Scientist: The target is an alcohol dehydrogenase catalytic domain-containing protein from Nocardia brasiliensis.

Target sequence: MSVPTMMRALEQTSLRGPRDMRAIADAPVPVPGPGEVLIRVDAAGVNFVDISRSYGTFRGGPQPPYLAGFEAAGEVVALGPEVTAPAPGARVFGVGEAAFAEYMVLPAAAGPAGAPRLDPPEGPGVGG

Starting minibinder: MELKHELKVGEISVEIYEFKEDGEEMVEIVLKSPSIELKIRISRKDVENGFNSISGLSSNRLIKDPEDIRVLIVAVAEYIEELRSR

In silico complex, binder last:
Amino acid sequence: MSVPTMMRALEQTSLRGPRDMRAIADAPVPVPGPGEVLIRVDAAGVNFVDISRSYGTFRGGPQPPYLAGFEAAGEVVALGPEVTAPAPGARVFGVGEAAFAEYMVLPAAAGPAGAPRLDPPEGPGVGG
Amino acid sequence: MELKHELKVGEISVEIYEFKEDGEEMVEIVLKSPSIELKIRISRKDVENGFNSISGLSSNRLIKDPEDIRVLIVAVAEYIEELRSR
């Protein structure tokens, strides 16, 4: 079960707001570094940070082009150097970069300690 | 409840309504797509000022499909622009 080298992602192409966000199919899958895990993203959160970054009004925000998304949940599929937990297969959530993508890196230390238990919801009654 | 903004892109729709609850101005955001139907209620002040997550990491507000995410973000951004022009 190998992690691909390229993935689908949303790319912000300007600081004129999210209308300039576009889907791409050839974003590189990140390699988790020290203290990081790679997750396969199950679902992403949408935050006002995402909007502010797209307008360039978030202090310290990335410059375009960048892969959008701040917050996501998913399954650990690879570990950075010397990372022993959370294990592959664990479900985690956190904040990072490129969350509107098939894969993203997250800090290993933040994942399981604060993560809700995530089973993807089935069916229409989960809102509300 | 009054419809104030709408964005449709293909089979994805976002509608944004305004209403009052207990004297507070509120916004309801409704995202419908083939993948999800999601209703979010948040104070209009929080939408305008950006204090809270629009969808967050709570389990019922996470979105799987990137195109659903994009349409939601655009719709909310357009609504905020309109609010600031009032």
């Amino acid at each position: 079960m190998s992690v691909p080298t390229m993935m689908r992602a949303l790319e912000q192409t300007s600081l004129r707001g999210p209308r300039d966000m576009r889907a791409i199919a050839d974003a590189p899958v990140p390699v988790p570094g020290p203290g990081e895990v790679l997750i396969r993203v199950d679902a992403a959160g949408v935050n006002f940070v995402d909007i502010s970054r797209s307008y360039g009004t978030f202090r310290g925000g990335p410059q375009p082009p960048y892969l959008a998304g701040f917050e996501a949940a998913g399954e650990v599929v690879a570990l950075g150097p010397e990372v022993t937990a959370p294990a592959p297969g664990a479900r985690v959530f956190g904040v990072g970069e490129a969350a509107f993508a098939e894969y993203m890196v997250l800090p290993a230390a933040a994942g399981p300690a604060g993560a809700p238990r995530l089973d993807p919801p089935e069916g229409p009654g989960v809102g509300g | 409840m009054e419809l104030k903004h709408e964005l449709k892109v293909g089979e994805i729709s976002v509608e944004i309504y305004e209403f009052k609850e207990d004297g507070e101005e509120m916004v309801e955001i409704v995202l419908k797509s083939p993948s999800i139907e999601l209703k979010i209620r948040i104070s209009r002040k929080d939408v305008e000022n950006g204090f809270n997550s629009i969808s967050g990491l709570s389990s019922n507000r996470l979105i799987k499909d990137p195109e659903d995410i994009r349409v939601l973000i655009v719709a909310v951004a357009e609504y905020i622009e309109e609010l600031r022009s009032r």

Colleague: Every structure and binding change here is a computed prediction, not a measurement.

Scientist: In the first trial, is V47T+R70M expected to keep, gain or lose binding?

Colleague: It likely loses a great deal. In the binder's first helix, Val47 rests against target Phe48, a contact the more polar threonine drops. In the second helix, position 70 trades target Met21 for Leu10. The pose shifts, and the starting design remains our template, the best so far.

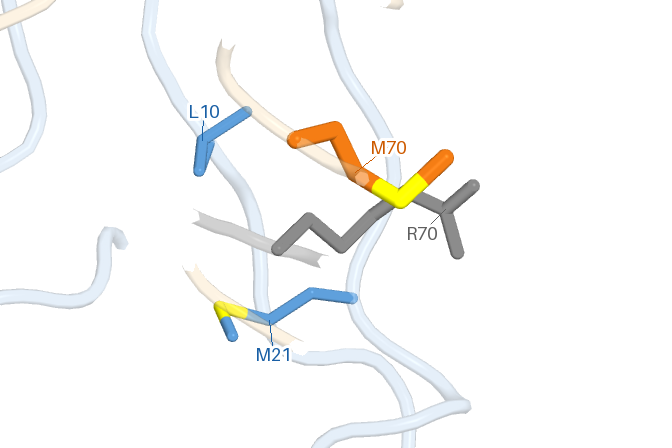
R70M near target Leu10 and Met21, with the old side chain gray, the new orange and target residues blue. Here and below, any dashes link polar atoms that lie close in one sampled model; only those that persist from model to model count as bonds in the text.

Scientist: Does A77L+E81A make a better or worse binder?

Colleague: A far worse one, by prediction. Both sit in the second helix. Leu77 reaches more of the target than alanine, but in a different pose, while Ala81 gives up glutamate's salt bridge to target Arg19 and hydrogen bond to Tyr55. Either crowding or lost polar pairing could be responsible.

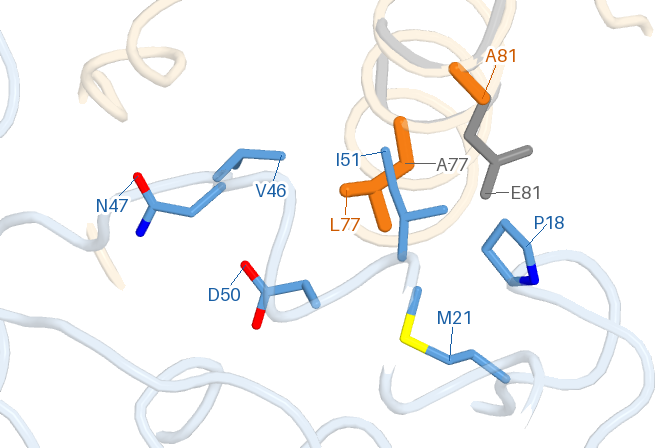
A77L+E81A near target Pro18, Val46, Asp50 and Ile51, with the old binder overlaid on the new pose.

Scientist: Does G50M+G56N improve recognition?

Colleague: Yes, predicted recognition improves, and this becomes the template. Both loop glycines only grazed the target. Met50 now lies against target Phe48, Ile51 and Ser52, plausibly burying greasy surface, while Asn56 finds no steady partner. Binder Asn52 also gains a backbone hydrogen bond with Phe48.

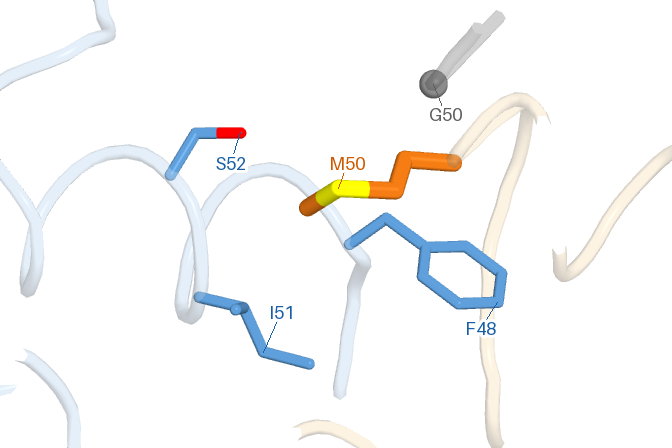
G50M beside target Phe48, Ile51 and Ser52.

Scientist: Does V47Y+S55P help or harm?

Colleague: It harms predicted binding. Tyr47 loses valine's contact with target Phe48. Proline has no amide hydrogen to donate, and loop position 55 loses its backbone bond with target Val46. The pose shifts, and binder Asn52 and Ile54 lose their backbone bonds too.

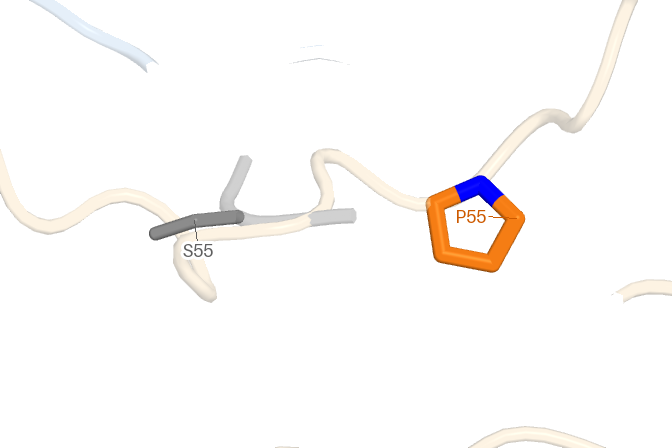
S55P, with the old binder overlaid on the new pose and no target residue near enough to draw.

Scientist: Should D46H+E81S keep, gain or lose binding?

Colleague: Expect a large loss. The binder's first-helix Asp46 only brushed target Phe48, and histidine makes no lasting contact. Ser81, short and uncharged, loses target Arg19 and Tyr55, and the loop loses backbone bonds. Both variants lacking Glu81 fare badly, suggesting it matters, though neither isolates it.

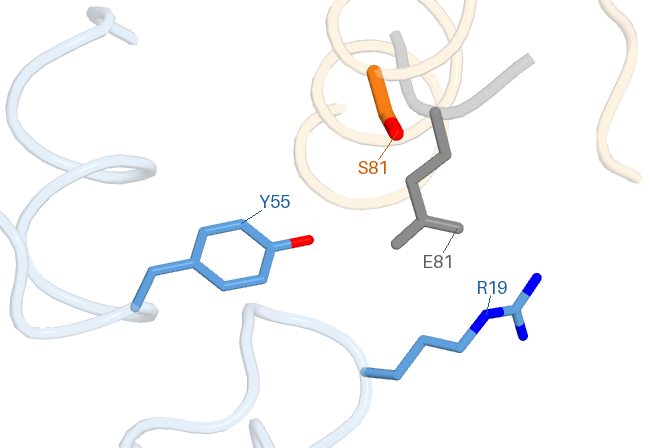
E81S with target Arg19 and Tyr55.

Scientist: Is S55N+I63V better or worse?

Colleague: Worse, in the model. Val63 keeps its loop's backbone bond with target Ala44, but Asn55 loses serine's bond with target Val46. The pose moves and neighbouring backbone bonds go, as with proline, so position 55 may need a small, ordinary backbone-bonding residue.

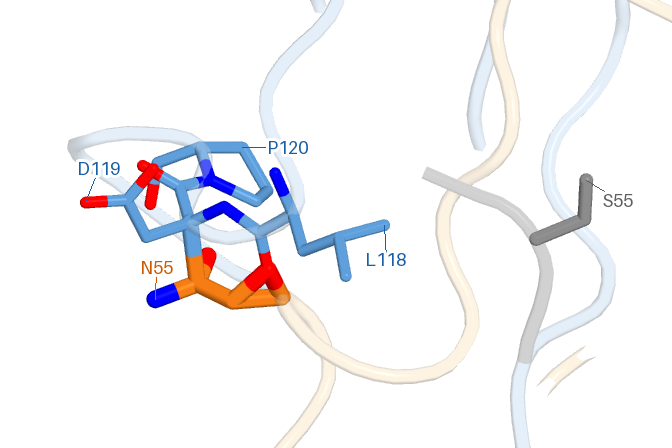
S55N near target Leu118, Asp119 and Pro120, with the old binder overlaid on the new pose.

Scientist: Would N52G+S53P+L62Y improve recognition?

Colleague: Yes, it is predicted to, and it becomes the template. The contacts at these loop positions hardly explain why. Gly52 keeps the backbone bond with target Phe48, Pro53 only skims the Asn47 that serine touched, and Tyr62 meets target Ala43 as leucine did. Glycine and proline might favor the bound loop shape.

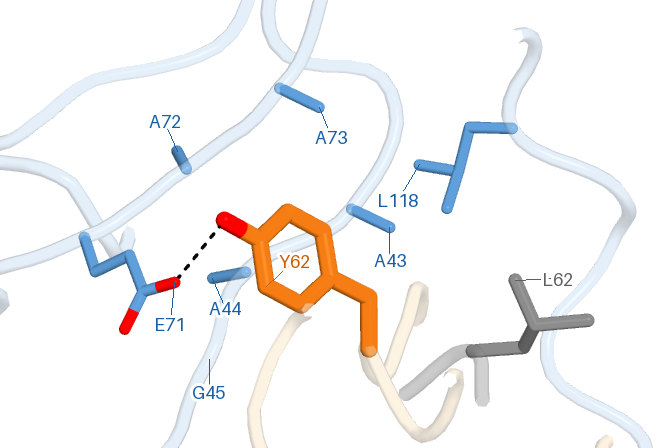
L62Y near target Ala43, Ala44 and Glu71, with the old binder overlaid on the new pose.

Scientist: Does Y62F+A77G help or harm?

Colleague: Neither, really: predicted binding is comparable, so the template stays. Phe62 spreads from target Ala43 across Ala44, Gly45 and Glu71 to Ala73, suggesting the ring can do without its hydroxyl. Gly77 swaps alanine's contacts with target Pro18, Ile51 and Tyr55 for a backbone hydrogen bond to Tyr55. Gains and losses may cancel.

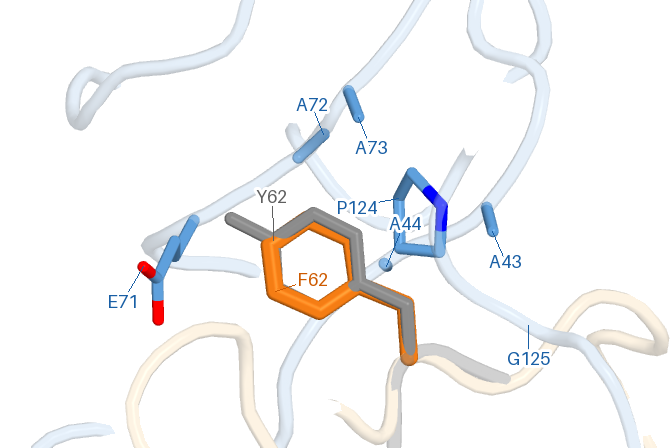
Y62F near target Ala43, Ala44, Glu71, Ala72 and Ala73.

Scientist: Will A77M+E78Q keep, gain or lose binding?

Colleague: It likely loses heavily, and the model cannot place the binder reliably. In the template's second helix, Ala77 fits against target Pro18, Ile51 and Tyr55, and Glu78 pairs with target Arg19. Methionine may be too bulky and glutamine lacks the charge, but both explanations are inference.

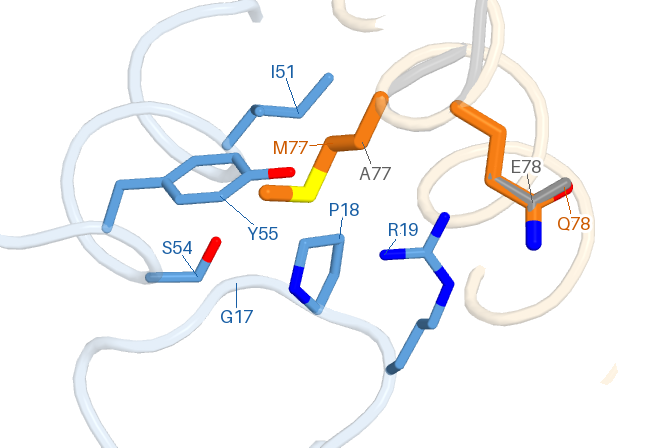
A77M+E78Q near target Pro18, Arg19, Ile51 and Tyr55, with the variant overlaid on the earlier pose.

Scientist: Does I54P+R61Q give a better or worse binder?

Colleague: A much worse one, as computed. The binder's loop residue Ile54 bonds to target Val46 through its backbone and nestles against Val46, Asn47 and Phe48. Proline keeps none of this, and the pose shifts. Further along the loop, Gln61 makes only glancing contact where arginine had no steady partner.

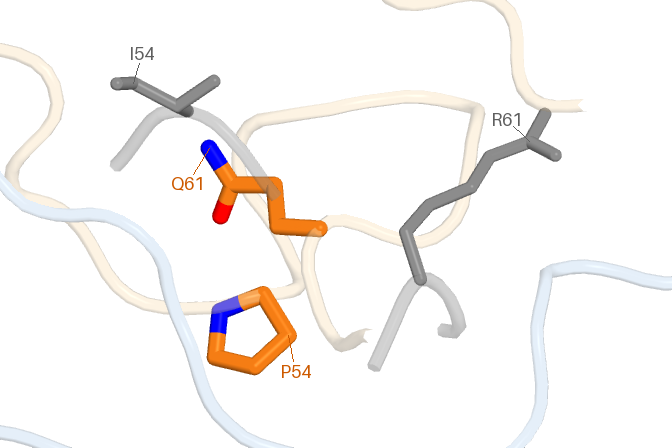
I54P+R61Q, with the old binder overlaid on the new pose and no target residue near enough to draw.

Scientist: Does V47L+K64I+I69V improve recognition?

Colleague: No, predicted recognition falls sharply. Leu47 loses target Phe48 despite being hydrophobic, so shape may matter there. Loop residue Ile64 still touches target Asp42 but lacks lysine's complementary charge. In the second helix, the shorter Val69 keeps target Leu10 and Phe100 but loses Val46. The pose shifts, and no single substitution can be blamed.

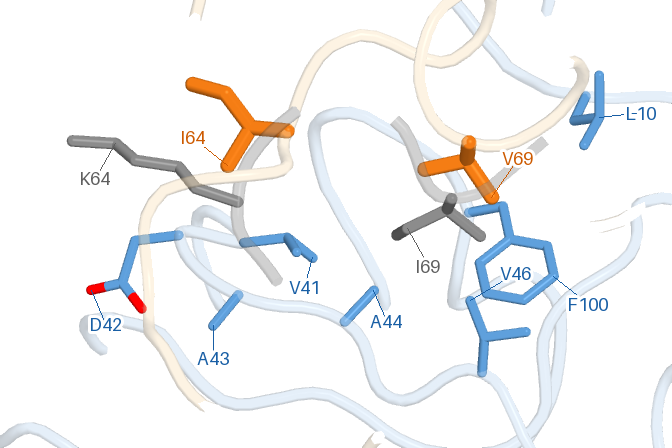
I69V and K64I near target Leu10, Asp42, Val46 and Phe100.

Scientist: Tell me plainly whether G52D+L57M helps or harms.

Colleague: It harms predicted binding severely. In the loop, Met57 keeps leucine's contact with target Phe93 and adds Glu71. Asp52, however, loses the backbone bond with target Phe48, and binder Ile54 comes away from Val46 and Asn47. Aspartate may disturb the loop's shape.

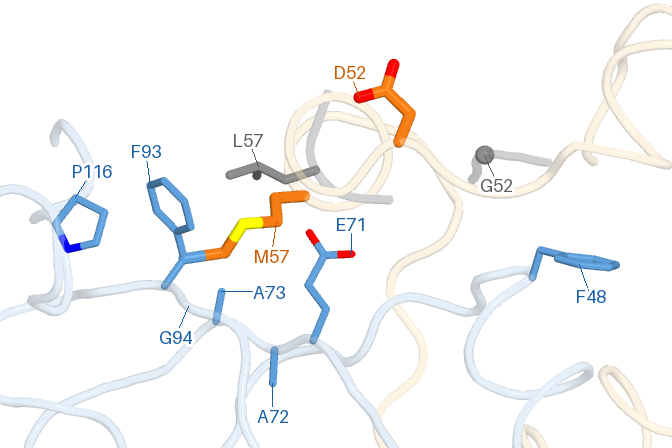
L57M and G52D near target Phe48, Glu71 and Phe93.

Scientist: Is I54P+Y62P+I80L expected to keep, gain or lose binding?

Colleague: A large loss is likely. Pro54 again forfeits isoleucine's grip around target Val46, and Pro62 leaves target Ala43, only brushing Asp42. In the second helix, Leu80 loses isoleucine's contact with target Phe48. The pose shifts, plausibly because several anchors go together.

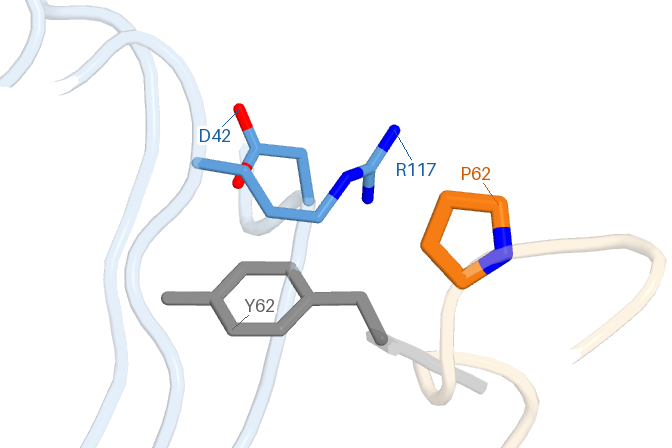
Y62P near target Asp42 and Arg117, with the old binder overlaid on the new pose.

Scientist: Is I42Y+R61H better or worse?

Colleague: Worse, by prediction. Ile42, on a binder strand, touches target Phe48, and tyrosine does not, perhaps because its ring fits poorly. Neither arginine nor histidine at loop position 61 holds a steady contact, so I suspect position 42, without proof.

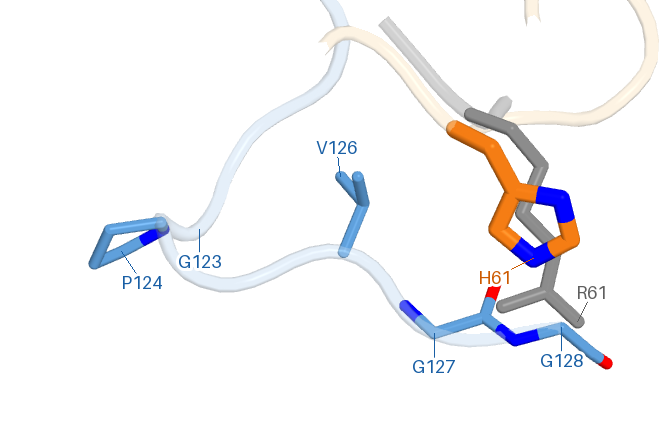
R61H near target Gly123, Pro124 and Val126.

Scientist: Does P66L+I73L improve recognition?

Colleague: Yes, modelled recognition improves, and this becomes the template. Both lie in the second helix. Pro66 touched only target Leu10, whereas leucine also reaches Arg8, Ala9 and Phe100. Leu73 keeps target Pro18, Val46 and Phe100 and adds Met21 and Ile51. Together they seem to fill this largely hydrophobic surface better. Binder Asn56 also gains a hydrogen bond to target Glu71.

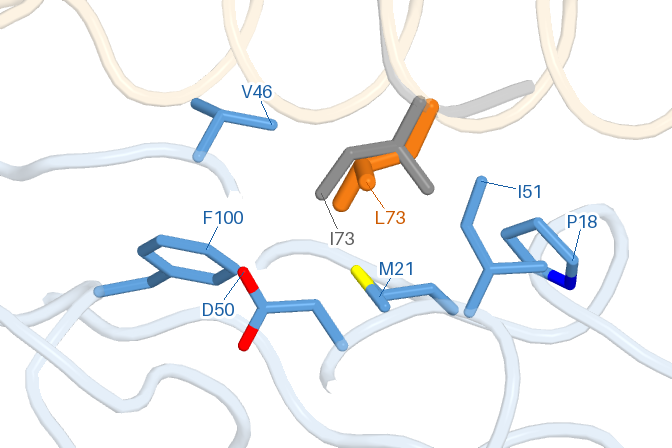
I73L among target Pro18, Met21, Val46, Ile51 and Phe100.

Scientist: Does S55A+L57E help or harm?

Colleague: Neither, in the prediction, so the template stands. Ala55 preserves the backbone bond with target Val46, suggesting that small size matters more than serine's hydroxyl. Glu57 still touches target Phe93 and adds a backbone hydrogen bond to Glu71, while binder Asn56 loses its hold on that residue.

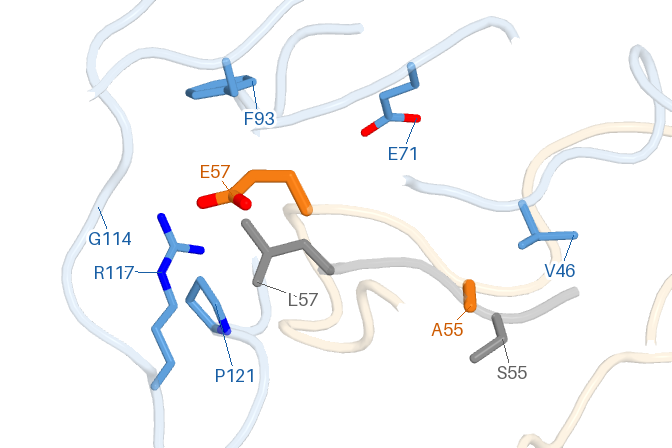
L57E and S55A near target Val46, Glu71 and Phe93.

Scientist: Should G52L+I63T keep, gain or lose binding?

Colleague: It likely loses a lot. Thr63 retains the backbone bond with target Ala44. Leu52 touches target Phe48 but loses the backbone bond to it, the pose shifts, and binder Ile54 lets go of Val46. Glycine and asparagine both made that bond, and they adopt unusual backbone angles more readily than leucine or aspartate, which may explain the pattern.

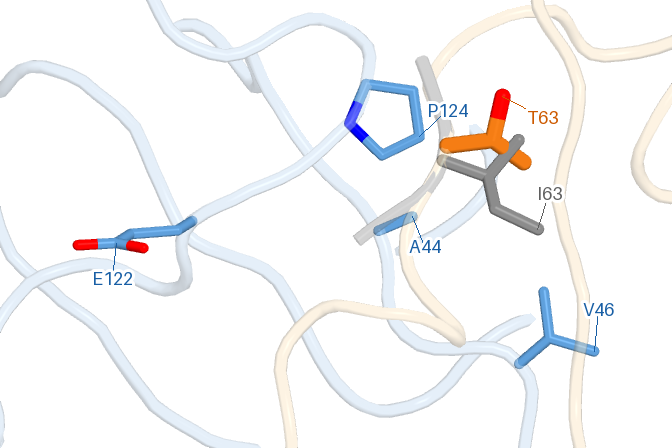
I63T near target Ala44 and Val46.

Scientist: Does P53S+L57E make a better or worse binder?

Colleague: Neither; predicted binding stays comparable, and the template is unchanged. Ser53 hydrogen-bonds to target Asn47, which proline only skimmed. Glu57 loses target Phe93 this time, and binder Asn56 again loses Glu71. Both loop positions appear fairly tolerant.

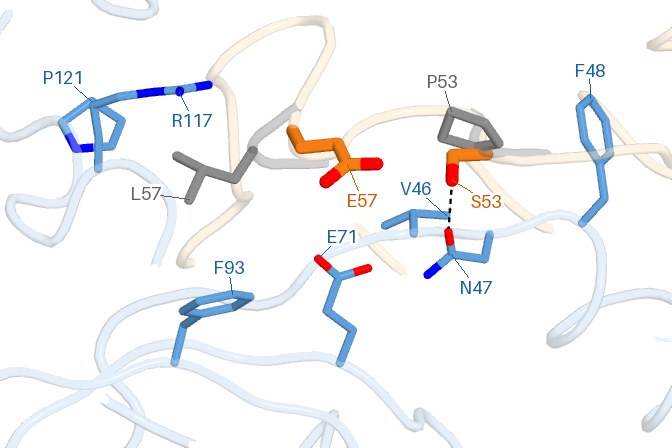
L57E and P53S near target Asn47, Glu71 and Phe93.

Scientist: Does I36V+M50F improve recognition?

Colleague: No, predicted recognition worsens. Binder strand position 36 has no steady target contact with either residue. Phe50 keeps target Phe48 and Ile51 but loses Ser52, and the hydrogen bonds from binder Gly52 and Asn56 disappear. A rigid ring may fit less well than flexible methionine, though Val36 could affect the fold.

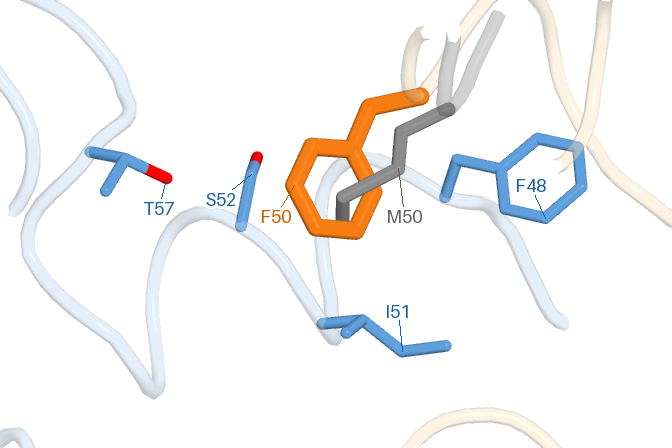
M50F beside target Phe48, Ile51 and Ser52.

Scientist: Which design is best overall?

Colleague: The template carrying G50M+N52G+S53P+G56N+L62Y+P66L+I73L. It is predicted to bind far better than the start, with a confidently modelled interface.

Final sequence: MELKHELKVGEISVEIYEFKEDGEEMVEIVLKSPSIELKIRISRKDVENMFGPISNLSSNRYIKDLEDIRVLLVAVAEYIEELRSR

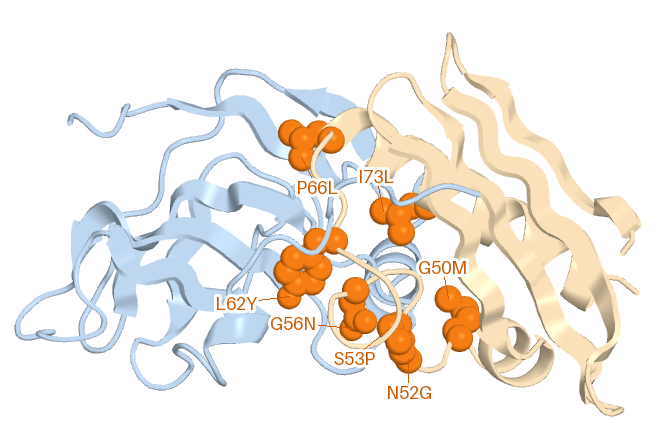
The final complex, with the target pale blue, the binder pale orange and side chains that differ from the start as orange spheres.

Scientist: What does this target want from a binder?

Colleague: The predictions favor backbone pairing: binder Gly52 with target Phe48, Ile54 and Ser55 with Val46, and Ile63 with Ala44. That seems to call for glycine or asparagine at 52, isoleucine at 54 and serine or alanine at 55.

They also favor hydrophobic cover. Binder Ile42, Val47, Met50 and Ile80 surround target Phe48, while Leu66, Ile69 and Leu73 cover the surface around target Leu10, Val46 and Phe100. An aromatic ring suits binder position 62, a small residue suits 77, and glutamates at 78 and 81 complement target Arg19. Binder positions 53 and 57 allow more freedom.

They disfavor proline at binder positions 54 and 55, leucine or aspartate at 52, bulk at 77, reshaping the side chains around target Phe48, and removing the charges facing Arg19. Since the substitutions came in groups, each single-position preference remains an inference.